The target was Fur-regulated basic protein B, from Bacillaceae.

Target sequence: MEKEQKVQLNVRVKNETAQLLDQIVEYYQENTKYGKVYKGEVLTDLIEKAHDLMEKQKLMKNRNK

Starting binder: SNSVPPSAEATILYGMAARMIEATANKKKAAELLSKILDVLIKDHSREESLYTIDVLLELYPDAPEENQRILDEAKRKALQ

The two are predicted to dock like this:
């Protein structure tokens, strides 16, 4: 049986940041045909996106050498 | 820098902003969220980090919808104040 490799994250964030995450989850929920959108899945996507952009930013700096 | 390390929350805000710029559905709502995200960035993070983040978004998304470009430009002006 395949298991998803998930961990529990316990973090403290500012109230405004948590409210933005909830609003983004709602945005995706309103625009999907497929079931419930979970906050953990949205958070994962946002972190991966930010990481990808940070890597692109490093490459752009190296290109300018 | 300075001696202040960057906030982990700025990284999440960066991802949030990027996804709202890339949004293909309900673009008006996505633009509203982009504006809120950038206001939180400017409020809660250093001028240098905020300006750098906004400039990178402008460079990475040169074909962003006009409304998103306007929102990014306004955020840059706010961060400079």
């Amino acid at each position: 049986m395949e298991k998803e490799q998930k961990v529990q994250l316990n973090v403290r964030v500012k109230n405004e940041t948590a409210q933005l995450l909830d609003q983004i989850v709602e945005y995706y929920q309103e625009n999907t045909k497929y079931g419930k959108v979970y906050k953990g899945e949205v958070l994962t996507d946002l972190i991966e996106k930010a990481h990808d952009l940070m890597e692109k930013q490093k490459l752009m700096k190296n290109r300018n050498k | 820098s300075n001696s202040v390390p960057p906030s982990a929350e700025a990284t999440i805000l960066y991802g949030m902003a990027a996804r709202m710029i890339e949004a293909t559905a309900n673009k008006k709502k996505a633009a509203e969220l982009l504006s809120k995200i950038l206001d939180v960035l400017i409020k809660d993070h250093s001028r240098e980090e905020s300006l750098y983040t906004i400039d990178v978004l402008l460079e990475l998304y040169p074909d962003a919808p006009e409304e998103n470009q306007r929102i990014l430009d306004e955020a840059k002006r706010k961060a400079l104040q």

All structures and binding outcomes here were predicted by computation, and none was measured.

## Mutant 1

According to the model, Ala18→Lys + Ala25→Val + Ala30→Glu likely weakened binding greatly, and no reliable pose emerged. The binder's Ala18 had rested against target Lys49 and Leu53, and its other two alanines against Tyr27. Larger residues may have crowded these sites, with Lys18 also facing a like charge.

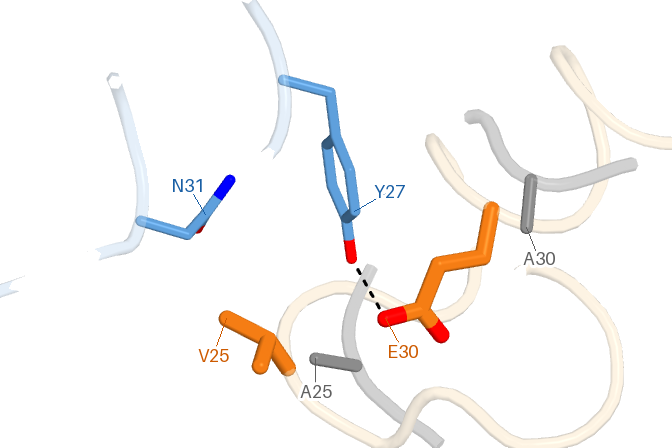
Ala25→Val and Ala30→Glu near target Tyr27 and Asn31, with old side chains gray, new ones orange and target residues blue. Dashes in these pictures mark polar contacts in a single prediction; the discussion ignores those that don't recur across predictions.

## Mutant 2

Predicted binding after Arg19→Phe + Leu33→Met + Lys36→Ala was sharply reduced, leaving no trustworthy pose. Binder Arg19 had formed a salt bridge with target Asp45, Leu33 had touched Tyr27, and Lys36 had hydrogen-bonded to Gln23. Neither phenylalanine nor alanine could supply those polar interactions.

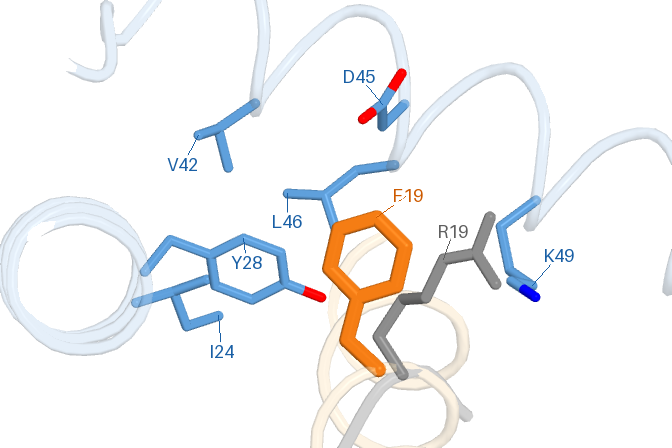
Arg19→Phe near target Asp45, Leu46 and Lys49.

## Mutant 3

Introduced into the starting binder, Ala25→Leu + Ile37→Met was a predicted setback. Loop residue Leu25 kept its backbone hydrogen bond to target Tyr27, and Met37 reached Ile24 as well as Leu20. Binder Tyr52 lost its hydrogen bond to target Gln57, but the local contacts did not explain the decline.

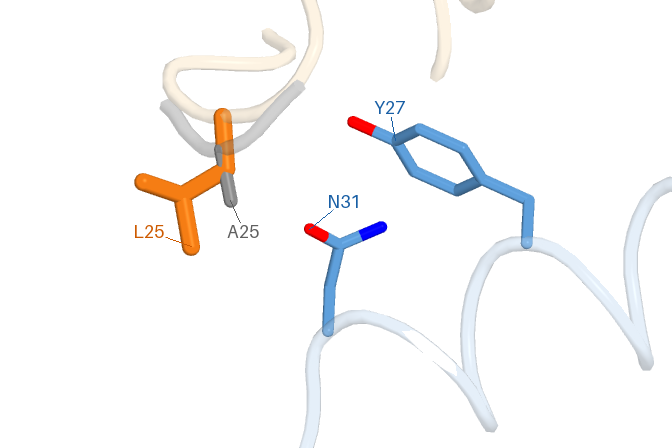
Ala25→Leu beside target Tyr27 and Asn31.

## Mutant 4

Following Arg19→Asn + Leu33→Met, the modelled complex showed severely impaired binding and no dependable pose. Asparagine, short and neutral, could not reproduce the salt bridge to target Asp45. Both Arg19 replacements so far had come with Leu33→Met, so either position could have been responsible.

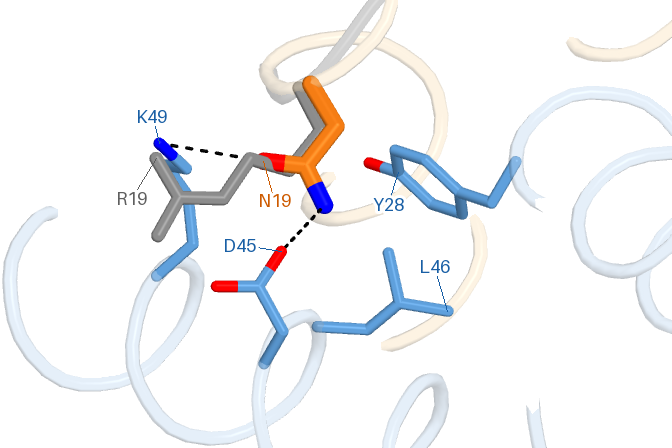
Arg19→Asn near target Asp45, Leu46 and Lys49.

## Mutant 5

With Glu9→Gln + Ile12→Val + Met20→Tyr, the predicted association deteriorated badly, and the binder's placement became uncertain. In its first helix, Glu9 had hydrogen-bonded to the backbone of target Lys14, Ile12 had touched Ile47, and Met20 had met Tyr27. Lost charge, reduced packing or a bulky ring could each have contributed.

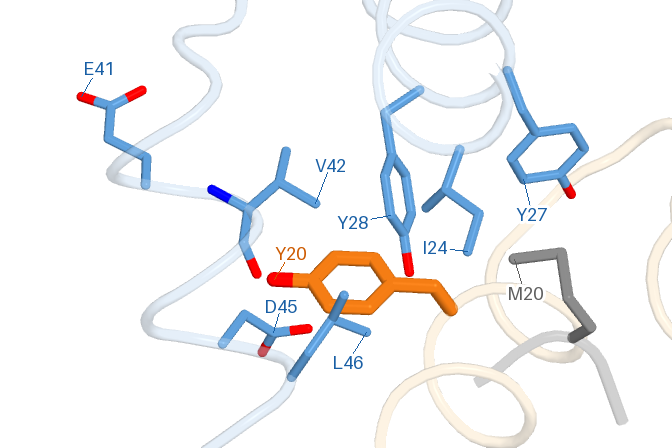
Met20→Tyr, laid onto the earlier pose, near target Ile24, Tyr27 and Tyr28.

## Mutant 6

From what the model said, Tyr14→Ile + Tyr52→Phe likely had little effect on binding. Binder residue 14 traded target Leu53 and Met54 for Ala50, while Phe52 still touched Gln57 without a hydrogen bond. A new bond from binder Glu9 to target Thr17 may have compensated. The starting design remained the running best.

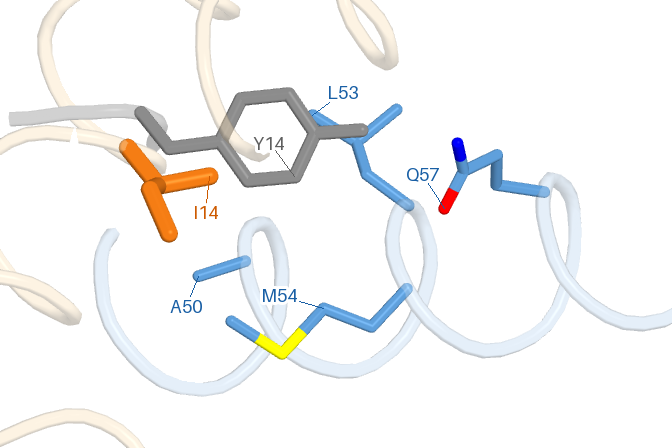
Tyr14→Ile near target Ala50, Leu53 and Met54.

## Mutant 7

Binding after Tyr14→Phe + Val56→Ile was predicted to improve, making this the running best. Binder Phe14 kept target Leu53 and Met54 and added Ala50, suggesting that this nonpolar patch had no need for a hydroxyl. Ile56, in the third helix, touched target Gln57 as valine had. Binder Glu9 gained a hydrogen bond to target Thr17, while Tyr52 lost its bond to Gln57.

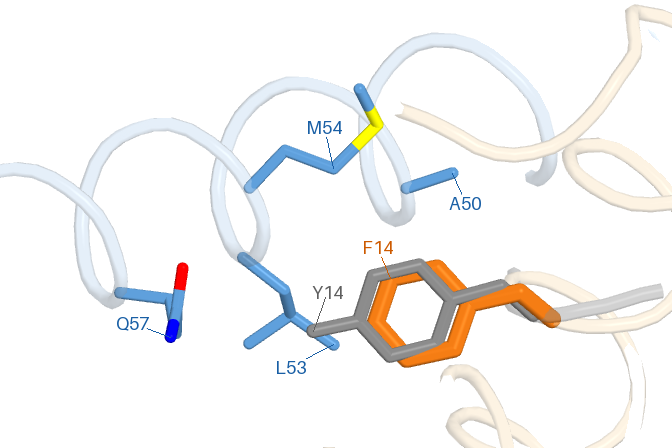
Tyr14→Phe near target Ala50, Leu53 and Met54.

## Mutant 8

Introduced into mutant 7, Lys43→Glu + Ile56→Val was a setback for computed binding. Binder Lys43 had formed a salt bridge with target Glu16, so glutamate probably turned attraction into repulsion. Val56 still touched target Gln57, making the charge reversal the likelier cause.

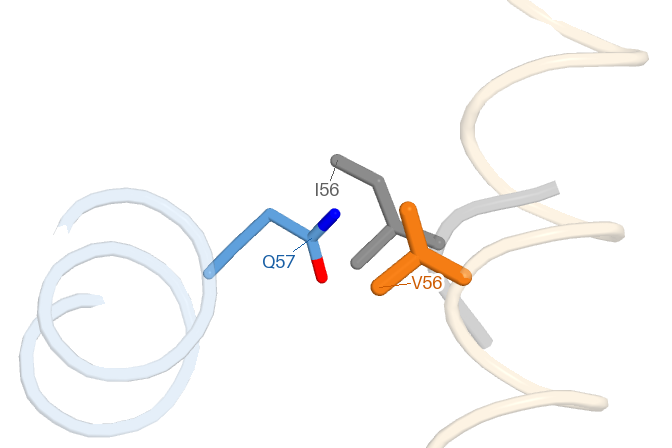
Ile56→Val beside target Gln57.

## Mutant 9

Following Glu9→His + Lys29→Pro + Tyr61→Asp, the complex showed much poorer predicted binding, with no credible pose. Binder Glu9 had hydrogen-bonded to target Lys14 and Thr17, Lys29 had lain against Tyr27, and Tyr61 against Leu53. Histidine may have broken those bonds, proline strained the second helix, or aspartate suited the leucine poorly.

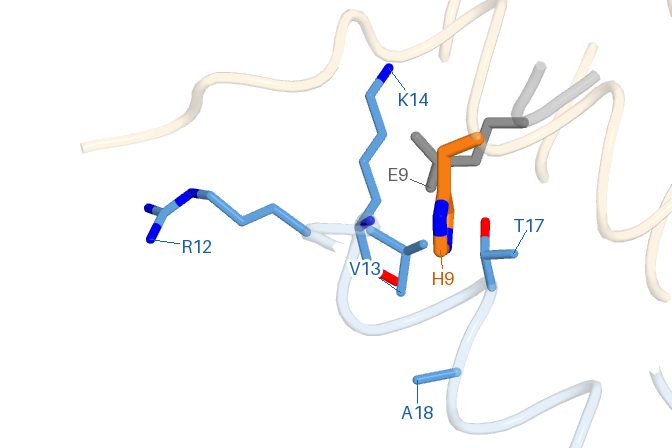
Glu9→His, laid onto the earlier pose, near target Val13, Lys14 and Thr17.

## Mutant 10

With Leu13→Phe + Glu22→Arg, the modelled association fell away steeply, and no pose could be trusted. Binder Leu13 had only grazed target Thr17 and Leu20, whereas Glu22 had paired with Lys49. Arginine would have set positive against positive, though crowding by phenylalanine was also possible.

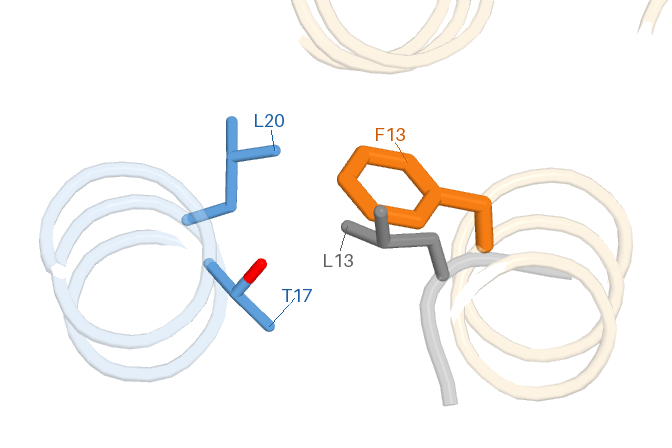
Leu13→Phe near target Thr17 and Leu20.

## Mutant 11

By the model's account, Asn26→Asp + Asp44→Asn + Leu58→Arg likely enhanced binding, and this became the running best. Binder Asp44 had sat near the like charge of target Glu16. Asn44 hydrogen-bonded to it instead and kept its contacts with Lys14, plausibly explaining the gain. Binder Asp26 lay near another acid, target Glu30, and residue 58 made no lasting contact before or after.

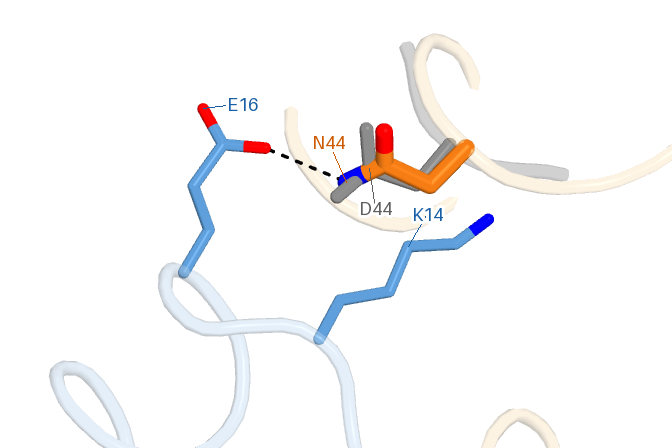
Asp44→Asn beside target Lys14 and Glu16.

## Mutant 12

Computed binding after Phe14→Met + Lys27→Pro improved, and both mutations were carried forward. Flexible, nonpolar Met14 covered the same target residues as phenylalanine: Ala50, Leu53 and Met54. Binder Pro27 made no steady contact but may have settled the start of the second helix. Nearby, binder Ala23 reached target Tyr27, and Asp26 no longer sat close to target Glu30.

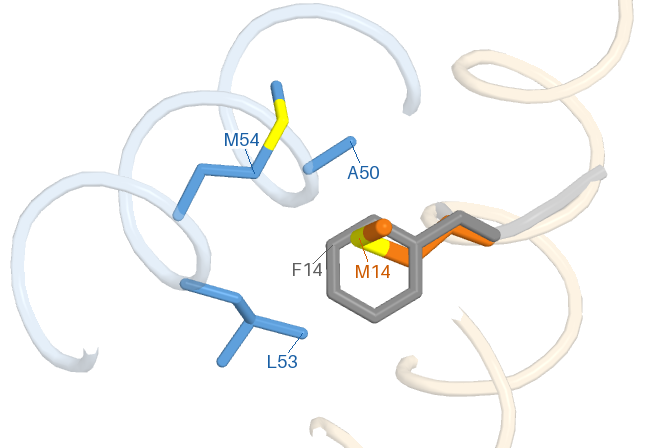
Phe14→Met against target Ala50, Leu53 and Met54.

## Mutant 13

Introduced into mutant 12, Met16→Phe + Ala25→Pro + Glu59→Pro was a major predicted setback. Binder Phe16 retained target Leu20, Leu21, Ile24 and Leu46, and Pro25 kept alanine's contacts. Pro59 lost glutamate's hydrogen bond to target Gln57 and hardly reached Met60. It may also have distorted the third helix, since binder Tyr61 left target Leu53.

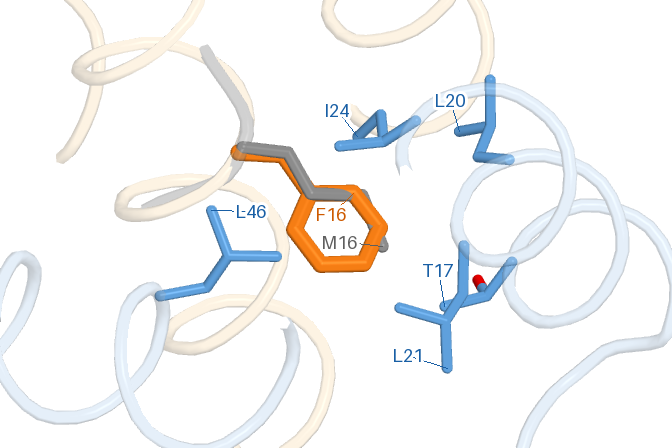
Met16→Phe among target Leu20, Leu21, Ile24 and Leu46.

## Mutant 14

Following Met20→Phe + Lys29→Leu, the modelled complex showed greatly impaired binding. Binder Phe20 added target Ile24 to its contact with Tyr27, but Leu29 only brushed that tyrosine and binder Ala30 lost it. The packing around target Tyr27 seemed to have loosened, through either the added ring or the loss of lysine's long chain.

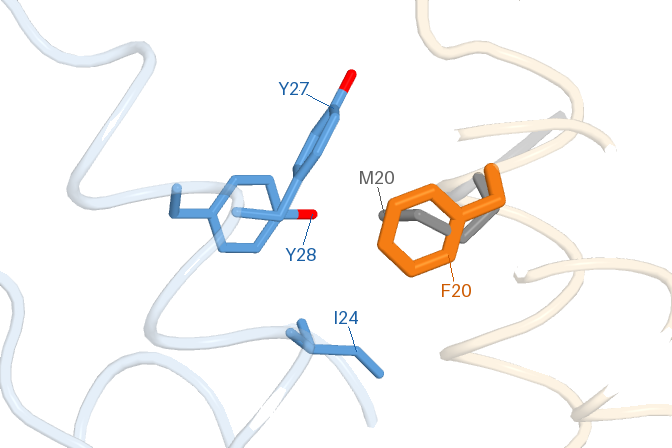
Met20→Phe near target Ile24, Tyr27 and Tyr28.

## Mutant 15

With Ile56→Val + Arg58→Met, the predicted association seemed to hold, and mutant 12 stayed the running best. Binder Val56 touched target Leu53 as well as Gln57, while residue 58 still had no stable partner. This tolerance of valine pointed further to Lys43→Glu as the liability in mutant 8.

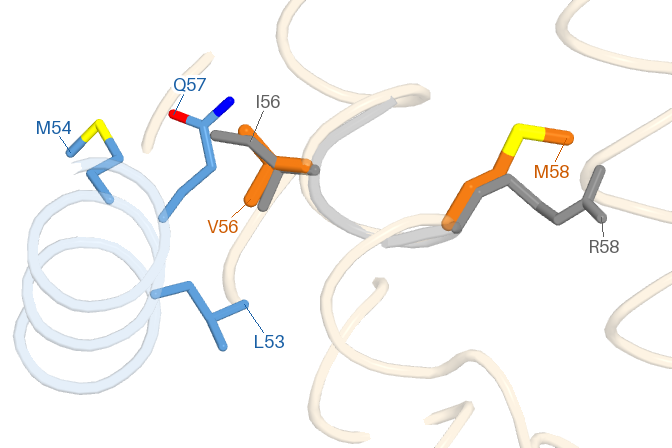
Ile56→Val and Arg58→Met, shown with target Leu53, Met54 and Gln57.

## Mutant 16

The model indicated that Met14→Gln + Arg19→Ser likely diminished binding substantially. Polar Gln14 kept only Leu53 of the target's nonpolar patch. Ser19 lost the salt bridge to target Asp45 and scarcely reached Leu46 and Lys49. Both losses probably mattered, though their shares could not be separated.

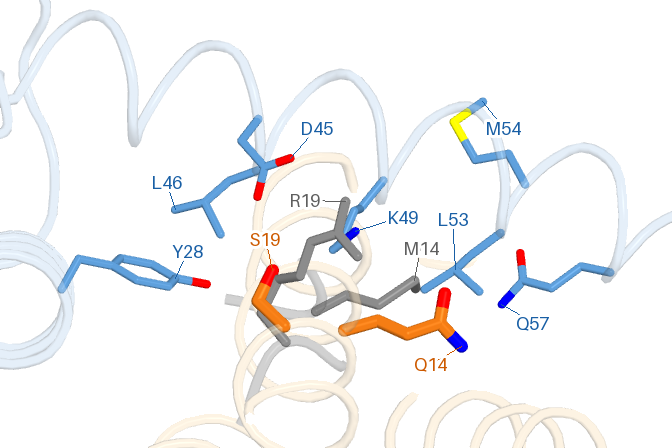
Arg19→Ser and Met14→Gln near target Asp45, Leu46, Lys49, Leu53 and Met54.

## Mutant 17

Predicted binding after Ile37→Leu + Ile56→Asn was greatly reduced. Binder Leu37 still met target Leu20, and Asn56 still met Gln57, so their own contacts offered little explanation. Binder Ile12 and Met14 lost target Leu43 and Ala50, respectively, perhaps because a polar or differently branched side chain shifted the helices.

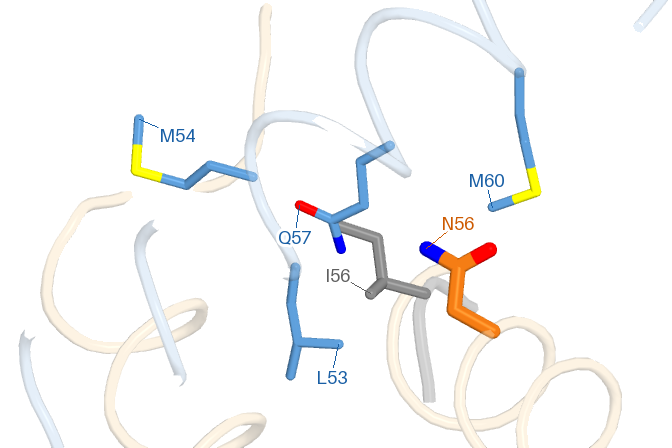
Ile56→Asn near target Leu53, Gln57 and Met60.

## Mutant 18

Introduced into the running best, Met14→Asn + Asp26→Ile was a large setback for modelled binding. Binder Ile26 gained contact with target Asn31, but short, polar Asn14 lost Ala50 and Met54 and only skimmed Leu53. Binder Pro6, Tyr52 and Leu60 also lost contacts with this patch, suggesting that residue 14 supported the surrounding packing.

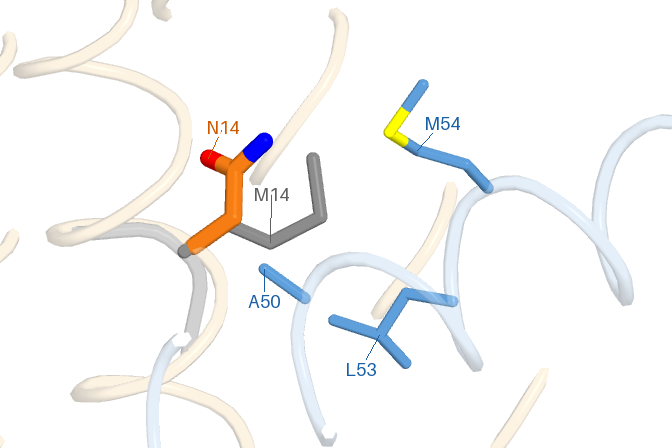
Met14→Asn near target Ala50, Leu53 and Met54.

## Final design

Mutant 12 was the best overall, with a confidently modelled interface and far better predicted binding than the start. It carried Tyr14→Met + Asn26→Asp + Lys27→Pro + Asp44→Asn + Val56→Ile + Leu58→Arg.

Final sequence: SNSVPPSAEATILMGMAARMIEATADPKKAAELLSKILDVLIKNHSREESLYTIDILRELYPDAPEENQRILDEAKRKALQ

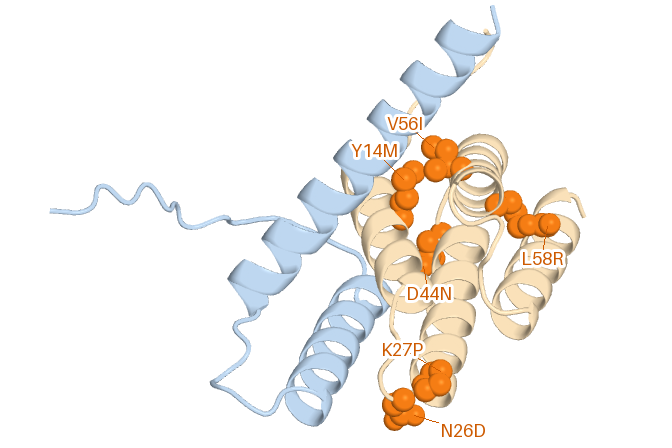
The final complex, with the target pale blue, the binder pale orange and side chains differing from the start as orange spheres.

## What the predictions favored

Because mutations always came in groups, these preferences were inferences. The predictions favored nonpolar side chains on two target patches: methionine or phenylalanine at binder position 14 against Ala50, Leu53 and Met54, and binder Met16 and Ile37 at the patch around Leu20. Target Tyr27 was best enclosed by binder Met20, Ala25, Lys29, Ala30 and Leu33. Binder position 56 accepted isoleucine or valine.

Among polar contacts, the predictions favored binder Arg19 opposite target Asp45, Glu22 opposite Lys49, Glu9 bonding to Lys14 and Thr17, and neutral Asn44 beside Glu16. They disfavored charge reversals at binder positions 22 and 43, polar residues at 14 and 56, aromatic rings at 20, replacement of Arg19, and proline at helical positions 29 and 59.